# Residue replacements in a nanobody designed against a putative restriction endonuclease-like protein

The target was a bacterial putative restriction endonuclease-like protein.

Target sequence: MALLDKAKKLRKNSTCMETKIWHSLRSRRFQGFKFRRQCPLENYIVDFVCIEKKIIIEIDGGQHNDFGQQEYDNKRTDYLNHLGYEVLRFWNDEVQQQFDLVMDVIYRCLIKDV

Starting nanobody, numbered sequentially rather than by an antibody scheme: EVQLVESGGGLVQPGGSLRLSCAASGRTLSNYSTAWYRQAPGKGRELVAGILRDGGTDYADSVKGRFTISRDNAKNTLYLQMNSLRPEDTAVYYCAAGVSGTSSFSLLQEPFMFYWGQGTLVTVSS

Predicted complex (target, then binder):
């Protein structure tokens, strides 16, 4: 399956918390910045990305103390950082319980000096 | 959810040393940028030292050469070794963790700190 086709399928199956974030980001609603969702970047599909500011947003549904999953997440983050992207990872409970703080952190990341 | 609990504060004479610990629970700190902040009486909270997820460190000018931040990922604990303490170091010291996945020093600033401990008091007095 081509990565683009996989990305299209993932966009159709977004989680509730991903949908909540996307509603705030889509169509330049968030301070005029353009975000794409379920976007392929090289070998990975990222939940949300603002390419102009090189900001990636990831919403994680699971609590992972599993060493294998932590190592995969670390390698993925390192790769994306190597491409010049800042990765902001939020857990579902953070989005649900502290939505305003999550959005404020995203905003402040978008406006910081490069 | 991440909970942070500071310990190791106390009364110490000028020139003395203390080591602060910040035990984390709920999630591991290995993918977070983490920091120590302090708040002296009547003053705002200020960054003392930070350590990025990749291990890079930054220090306030007033503590460079005297304080050392470190993180033990296996113990899920952040440390601050404070040497050559001065009366002006008297403050409540807070442990903080930023958003997961970040690696930029600019994200050690207070608005980016997502989790905070309750603080531990350090008093430097003769």

All structures and outcomes were computational predictions, and none was confirmed by experiment.

## 1. Candidate p.Ser100Tyr

As a result of p.Ser100Tyr in the binder's CDR3, predicted affinity fell below that of the starting design, the initial reference. Like serine, tyrosine lay against target Arg89 and shared a backbone hydrogen bond with it. The ring added no new contact, while binder Phe114 lost its packing against target Gln98.

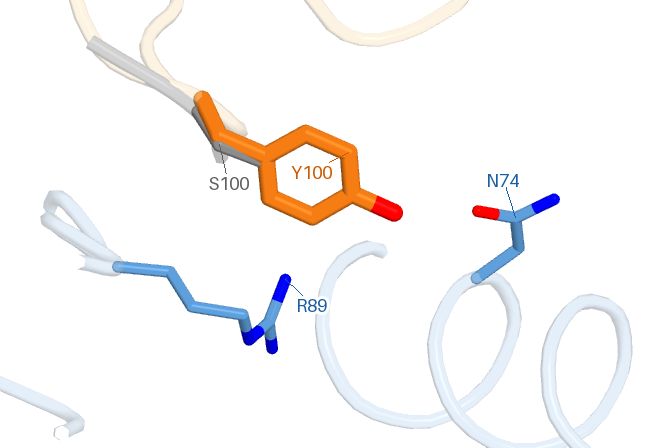
Binder p.Ser100Tyr with target Asn74 and Arg89, showing the old side chain in gray, the new one in orange and target residues in blue. Each close-up shows one of several predicted models, with close polar atoms joined by dashes; the discussion ignores those that don't recur across predictions.

## 2. Candidate p.Thr102Asn, p.Phe114Lys

The sequence containing p.Thr102Asn and p.Phe114Lys, both in CDR3, was predicted to bind far more loosely. In the reference, Thr102 only grazed target Glu86, Val87 and Leu88, whereas Phe114 nestled against target Glu94, Gln98, Leu101 and Val102. The candidate could not be placed reliably. A charge in that partly hydrophobic site was plausibly costly, but the replacements were not separated.

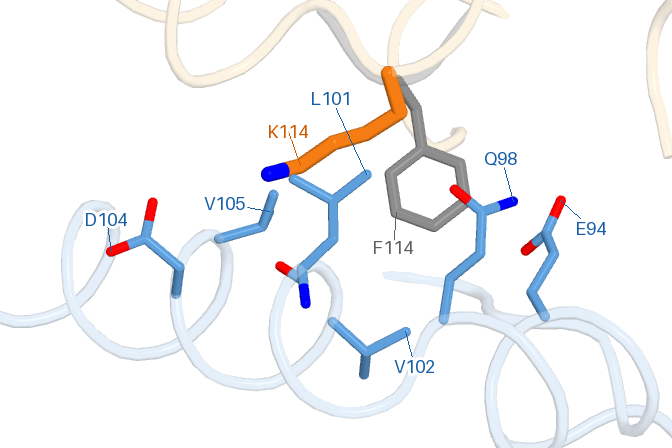
Binder p.Phe114Lys, overlaid on the reference pose, with target Glu94, Gln98, Leu101, Val102, Asp104 and Val105.

## 3. Candidate p.Phe114Val

In the p.Phe114Val variant, modelled binding was weaker than in the reference. Of the target patch that the ring had covered, valine only brushed Leu101, and binder Arg27 lost its salt bridge to target Glu94. Hydrophobicity alone therefore appeared insufficient without the reach of phenylalanine.

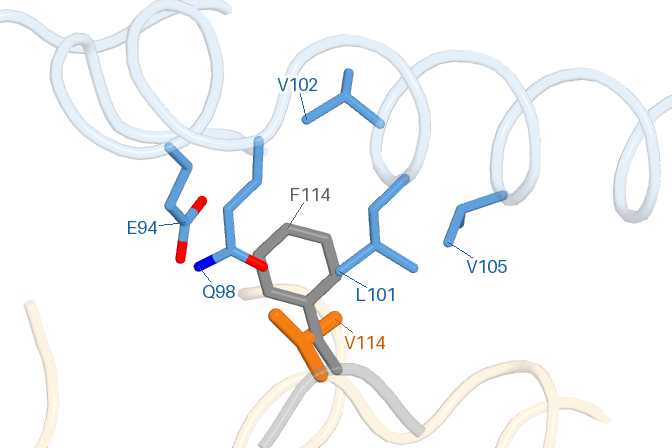
Binder p.Phe114Val with target Glu94, Gln98, Leu101, Val102 and Val105.

## 4. Candidate p.Thr28His

The p.Thr28His change in CDR1 seemed to do little to predicted binding and was not kept. Threonine had hydrogen-bonded to target Gln70, which histidine scarcely reached. Binder Leu107 and Phe114 also lost packing against target Cys109 and Gln98, respectively, so these contacts appeared dispensable here.

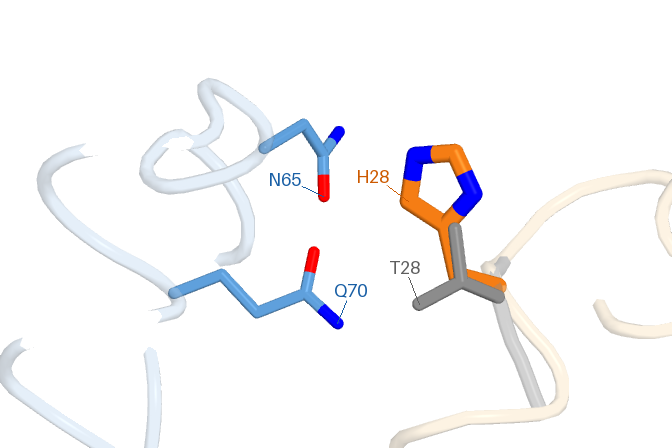
Binder p.Thr28His with target Asn65 and Gln70.

## 5. Candidate p.Leu107Glu, p.Phe114Tyr

As a result of p.Leu107Glu and p.Phe114Tyr in CDR3, much of the predicted affinity was lost. Leu107 had rested against target Glu86, Cys109 and Lys112, and Phe114 against the patch around target Leu101. No dependable pose emerged for the candidate. Either an acid near Glu86 or a buried tyrosine hydroxyl could have been unfavorable.

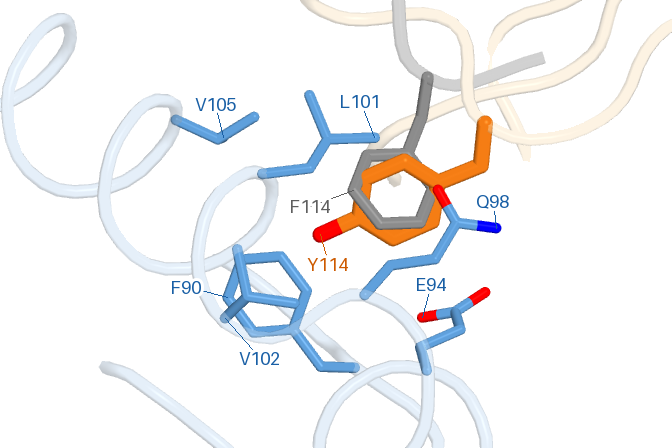
Binder p.Phe114Tyr with target Phe90, Glu94, Gln98, Leu101, Val102 and Val105.

## 6. Candidate p.Val99Tyr

The sequence containing p.Val99Tyr in CDR3 was predicted to bind more loosely. Valine had sat against Leu88 and Phe90 on a target strand, whereas tyrosine met Val105 on a target helix. Binder Phe112 gained contact with target Asp104, but binder Leu107 and Pro111 lost packing, suggesting that the ring disturbed the loop's fit.

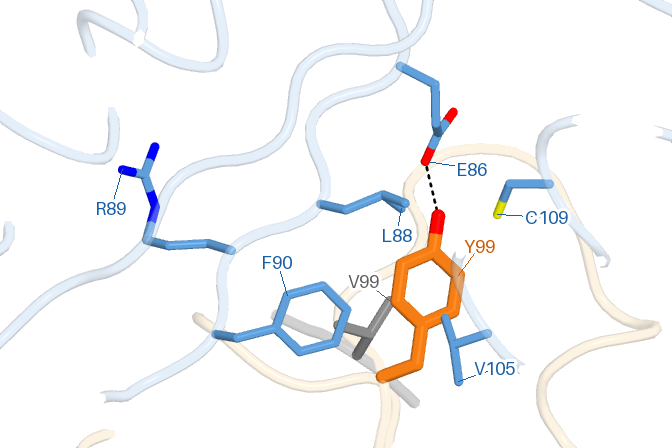
Binder p.Val99Tyr with target Glu86, Leu88, Arg89, Phe90, Val105 and Cys109.

## 7. Candidate p.Val99Met, p.Phe112Tyr

In the variant with p.Val99Met and p.Phe112Tyr in CDR3, computed binding was about as strong as in the reference, which was retained. The pose shifted, and methionine left the target strand for Glu94, Gln98, Leu101 and Val102. Phe112 had contacted target Arg108 and Cys109; tyrosine packed along that helix and hydrogen-bonded to Asp104 and Arg108. Losses, including the backbone bond between binder Ser100 and target Arg89, may have offset these gains.

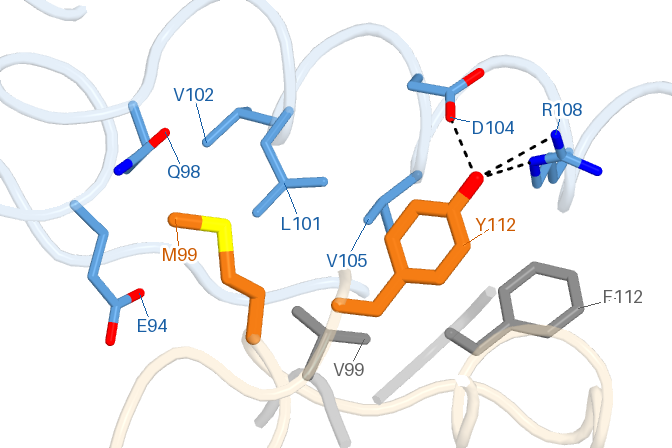
Binder p.Val99Met and p.Phe112Tyr with target Glu94, Gln98, Leu101, Val102, Asp104, Val105 and Arg108.

## 8. Candidate p.Asn31Thr, p.Met113Leu

The combination of p.Asn31Thr in CDR1 and p.Met113Leu in CDR3 seemed to help predicted binding, and this candidate became the reference. Asn31 had skimmed target Asn74 and Arg89, and threonine skimmed only Asn74. Met113 had no stable partner, while leucine lightly touched target Leu101.

Elsewhere, binder Tyr32 and Thr102 gained hydrogen bonds to target Glu94 and Glu86, respectively. Binder Leu107 exchanged target Glu86 and Lys112 for Val105, a better hydrophobic match, and binder Pro111 left target Arg108. The benefit was probably indirect and could not be assigned to either replacement.

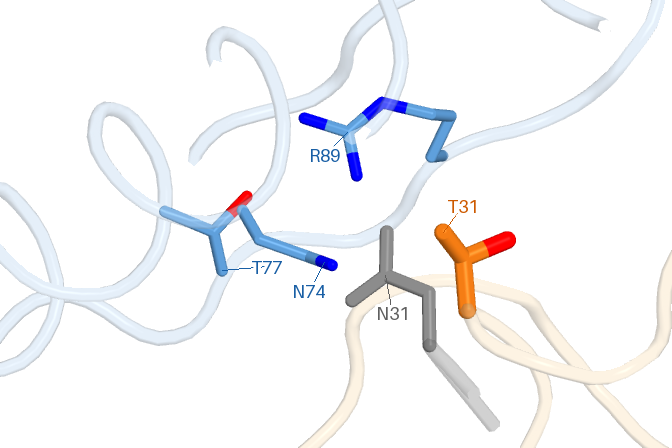
Binder p.Asn31Thr with target Asn74, Thr77 and Arg89.

## 9. Candidate p.Arg27Lys

As a result of p.Arg27Lys in CDR1, predicted affinity dropped sharply from the new reference. Arginine had lain against target Trp91 and formed salt bridges with both Asp93 and Glu94. Lysine kept all but the Glu94 bridge, while binder Tyr32 and Phe114 lost hydrogen bonds to target Glu94 and Gln98, respectively. Positive charge was apparently not enough without arginine's broad guanidinium group to span both acids.

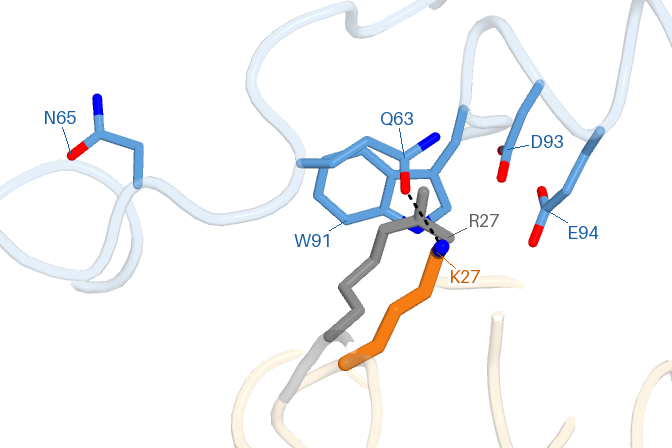
Binder p.Arg27Lys with target Gln63, Asn65, Trp91, Asp93 and Glu94.

## 10. Candidate p.Ser103Leu

The sequence containing p.Ser103Leu in CDR3 bound more loosely in the prediction. Leucine preserved serine's backbone hydrogen bond to target Glu86 and added packing against target Asn81. The contacts did not explain the decline.

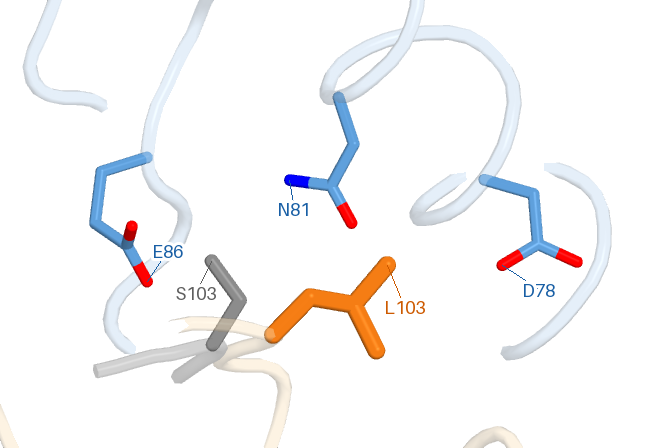
Binder p.Ser103Leu with target Asp78, Asn81 and Glu86.

## 11. Candidate p.Arg27Phe

In the p.Arg27Phe variant, modelled binding was far weaker than in the reference. Phenylalanine gave up target Trp91, Asp93 and Glu94 for a glancing contact with His64. The hydrogen bonds gained by binder Tyr32 and Thr102 in candidate 8 also disappeared. A neutral ring cannot form salt bridges, which probably left it ill suited to this acidic site.

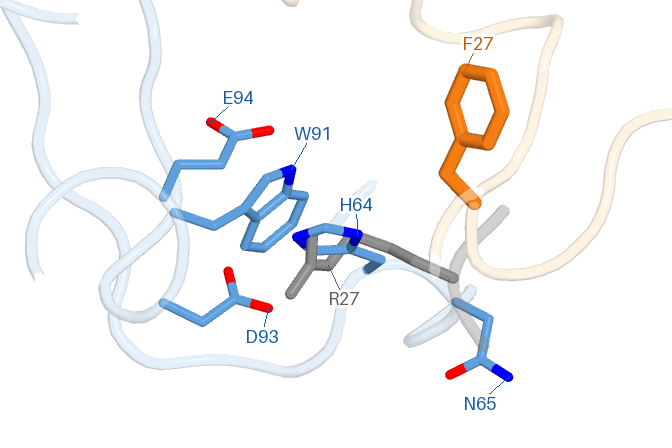
Binder p.Arg27Phe with target His64, Asn65, Trp91, Asp93 and Glu94.

## 12. Candidate p.Ser103Thr, p.Pro111Leu

The p.Ser103Thr and p.Pro111Leu changes in CDR3 seemed to leave predicted binding much as it was, and neither was adopted. Threonine kept the backbone hydrogen bond to target Glu86 and bonded further to that residue, while leucine, like proline, only grazed target Leu101. Binder Thr28 lost its hydrogen bond to target Gln70, possibly cancelling any gain.

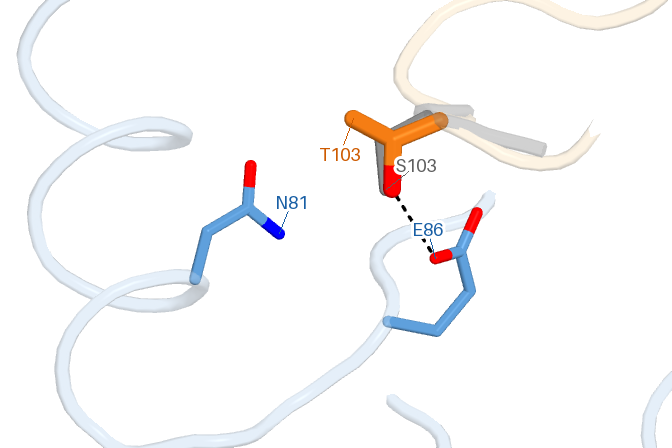
Binder p.Ser103Thr with target Asn81 and Glu86.

## 13. Candidate p.Thr102Arg, p.Phe114Ile

As a result of p.Thr102Arg and p.Phe114Ile, predicted affinity fell steeply. Arginine formed a salt bridge with target Glu86 but lacked threonine's backbone pairing with target Val87. Phe114 had covered target Phe90, Glu94, Gln98, Leu101, Val102 and Val105, of which isoleucine retained only Phe90 and Leu101. The shrunken footprint recalled p.Phe114Val, although either replacement could have contributed.

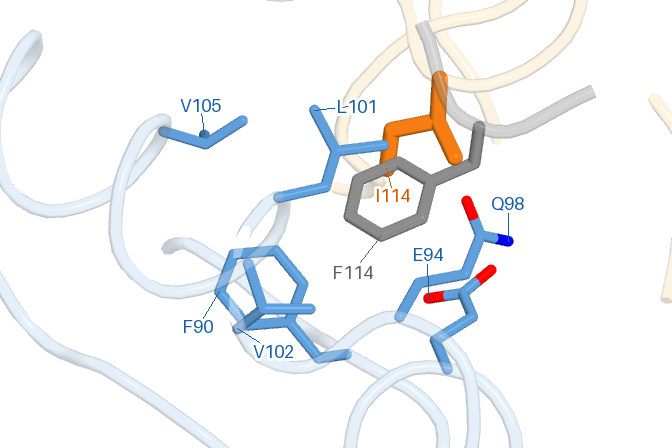
Binder p.Phe114Ile with target Phe90, Glu94, Gln98, Leu101, Val102 and Val105.

## 14. Candidate p.Arg27Val, p.Phe112Trp

The sequence containing p.Arg27Val and p.Phe112Trp was expected to bind far more loosely. Valine, short and uncharged, kept none of arginine's contacts, whereas tryptophan met target Asp104, Val105 and Arg108 as phenylalanine had. The single replacements of Arg27 suggested that its loss could account for the result, leaving the effect of tryptophan unresolved.

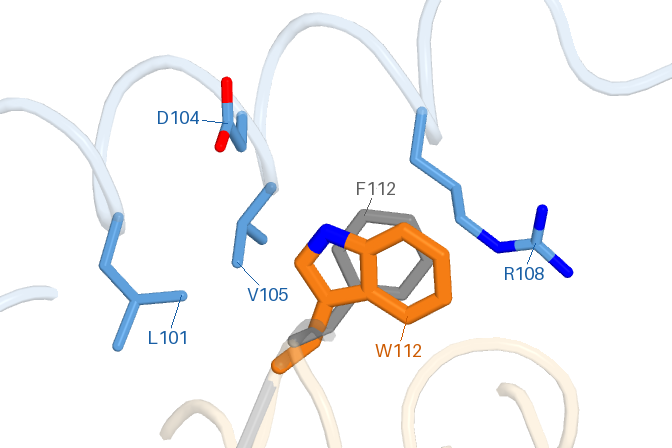
Binder p.Phe112Trp with target Leu101, Asp104, Val105 and Arg108.

## 15. Candidate p.Ser33Ala

In the p.Ser33Ala variant, predicted binding was stronger than in the reference, and this CDR1 replacement was carried forward. Neither serine nor alanine made a lasting contact with the target, but binder Tyr32 and Ser100 both gained packing against target Trp91. Removing the hydroxyl may have let CDR1 and CDR3 settle around that ring.

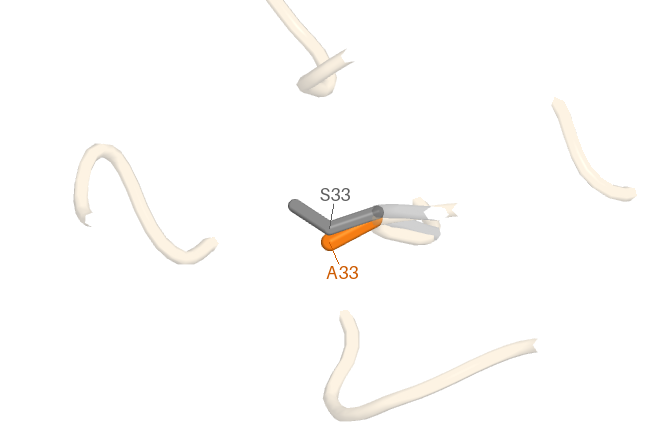
Binder p.Ser33Ala, with no target residue near enough to be drawn.

## 16. Candidate p.Thr28Ala, p.Ser30Leu

The p.Thr28Ala and p.Ser30Leu changes in CDR1 seemed to hurt predicted binding badly. Alanine kept threonine's packing against target Gln70, adding contact with Phe67 and a backbone hydrogen bond to Asn65. Leucine replaced serine's hydrogen bond to Gln70 with packing. Binder Tyr32 and Ser100 no longer packed against target Trp91, although Tyr32 hydrogen-bonded to it, and binder Phe114 lost its backbone bond to target Gln98. These losses apparently outweighed the new contacts.

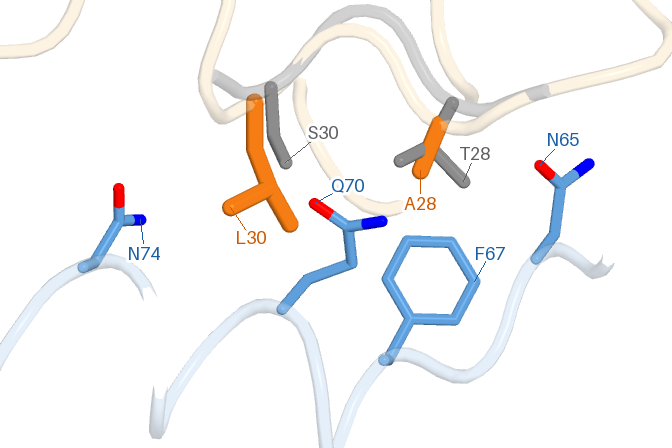
Binder p.Thr28Ala and p.Ser30Leu with target Asn65, Phe67, Gln70 and Asn74.

## 17. Candidate p.Arg27Tyr, p.Phe114Ser

As a result of p.Arg27Tyr and p.Phe114Ser, computed affinity was greatly reduced. The pose was too uncertain to assign contacts. The pair removed both the charge facing target Asp93 and Glu94 and the ring covering the patch around target Leu101, so both replacements probably mattered.

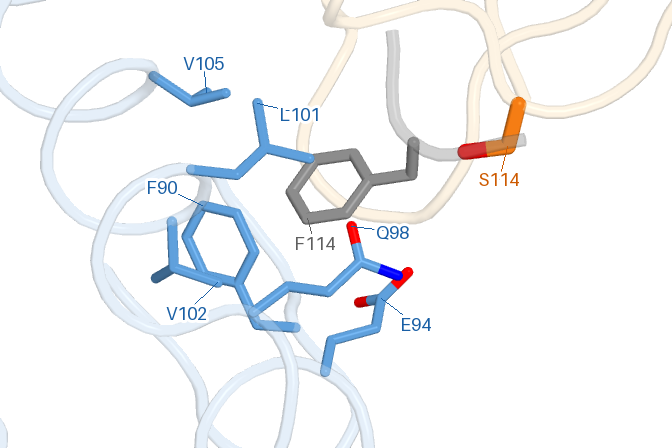
Binder p.Phe114Ser with target Phe90, Glu94, Gln98, Leu101, Val102 and Val105.

## 18. Candidate p.Ser30Glu, p.Val99Trp

The sequence containing p.Ser30Glu and p.Val99Trp was predicted to bind much more loosely. Glutamate lost serine's hydrogen bond to target Gln70 and hardly reached Asn74. Tryptophan kept valine's target partners, Leu88, Phe90 and Val105. However, binder Tyr32 and Ser100 lost packing against target Trp91, and binder Thr102 lost its backbone pairing with target Val87. Crowding by tryptophan was plausible, but its effect was not isolated.

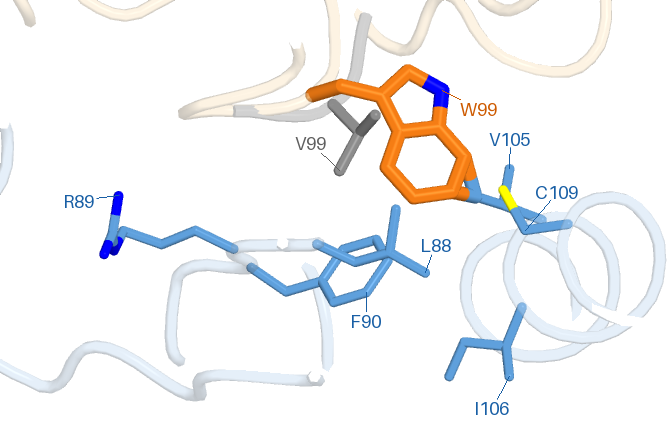
Binder p.Val99Trp with target Leu88, Arg89, Phe90, Val105, Ile106 and Cys109.

## 19. Candidate p.Val99Leu, p.Phe114Leu

In the variant with p.Val99Leu and p.Phe114Leu, modelled binding was far weaker than in the reference. Leu114 retained only target Gln98 and Leu101, while Leu99 left target Leu88 and took over much of the ring's former patch. Binder Ser100 also lost packing against target Arg89. The two leucines apparently could not reproduce the fit of a compact valine beside an aromatic ring.

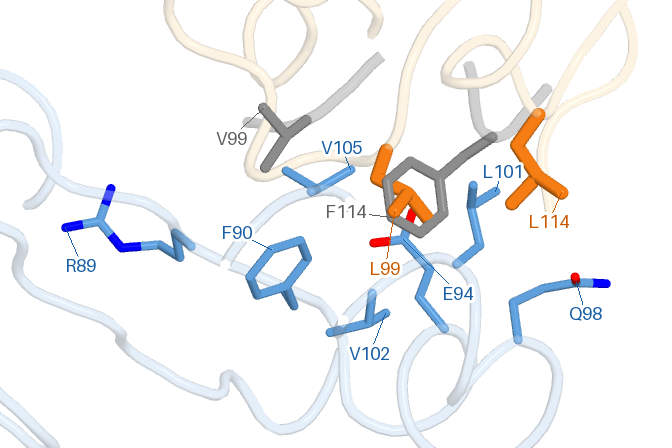
Binder p.Phe114Leu and p.Val99Leu with target Arg89, Phe90, Glu94, Gln98, Leu101, Val102 and Val105.

## Final design and target preferences

The best design was candidate 15, which carried p.Asn31Thr, p.Ser33Ala and p.Met113Leu and was predicted to bind far better than the starting nanobody.

Final sequence: EVQLVESGGGLVQPGGSLRLSCAASGRTLSTYATAWYRQAPGKGRELVAGILRDGGTDYADSVKGRFTISRDNAKNTLYLQMNSLRPEDTAVYYCAAGVSGTSSFSLLQEPFLFYWGQGTLVTVSS

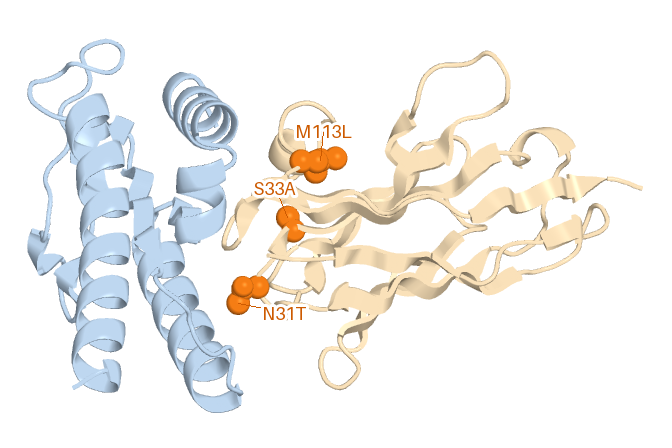
The final complex, with the target in pale blue, the binder in pale orange and side chains that differ from the start as orange spheres.

The predictions favored two binder anchors: arginine at position 27, lying against target Trp91 and bridging Asp93 and Glu94, and phenylalanine at 114, covering the hydrophobic patch of target Phe90, Leu101, Val102 and Val105. Along the target strand, they favored a compact valine at binder position 99, with binder Ser100 and Thr102 paired to the backbone of target Arg89 and Val87. A small hydroxyl-bearing residue suited position 103, beside target Glu86.

Hydrophobic binder residues Leu107 and Phe112 covered the target helix around Val105 and Arg108. Polar support ran from binder Ser30 to target Gln70, from binder Tyr32 and Tyr115 to target Glu94, and from binder Arg53 to target Asp78 and Asn81, although none of these binder positions was varied alone.

The predictions disfavored replacing either anchor, even conservatively, as well as designs with an aromatic residue at 99 or leucine at 103. They favored keeping the main contacts and making modest replacements beside them, at positions with little or no target contact of their own.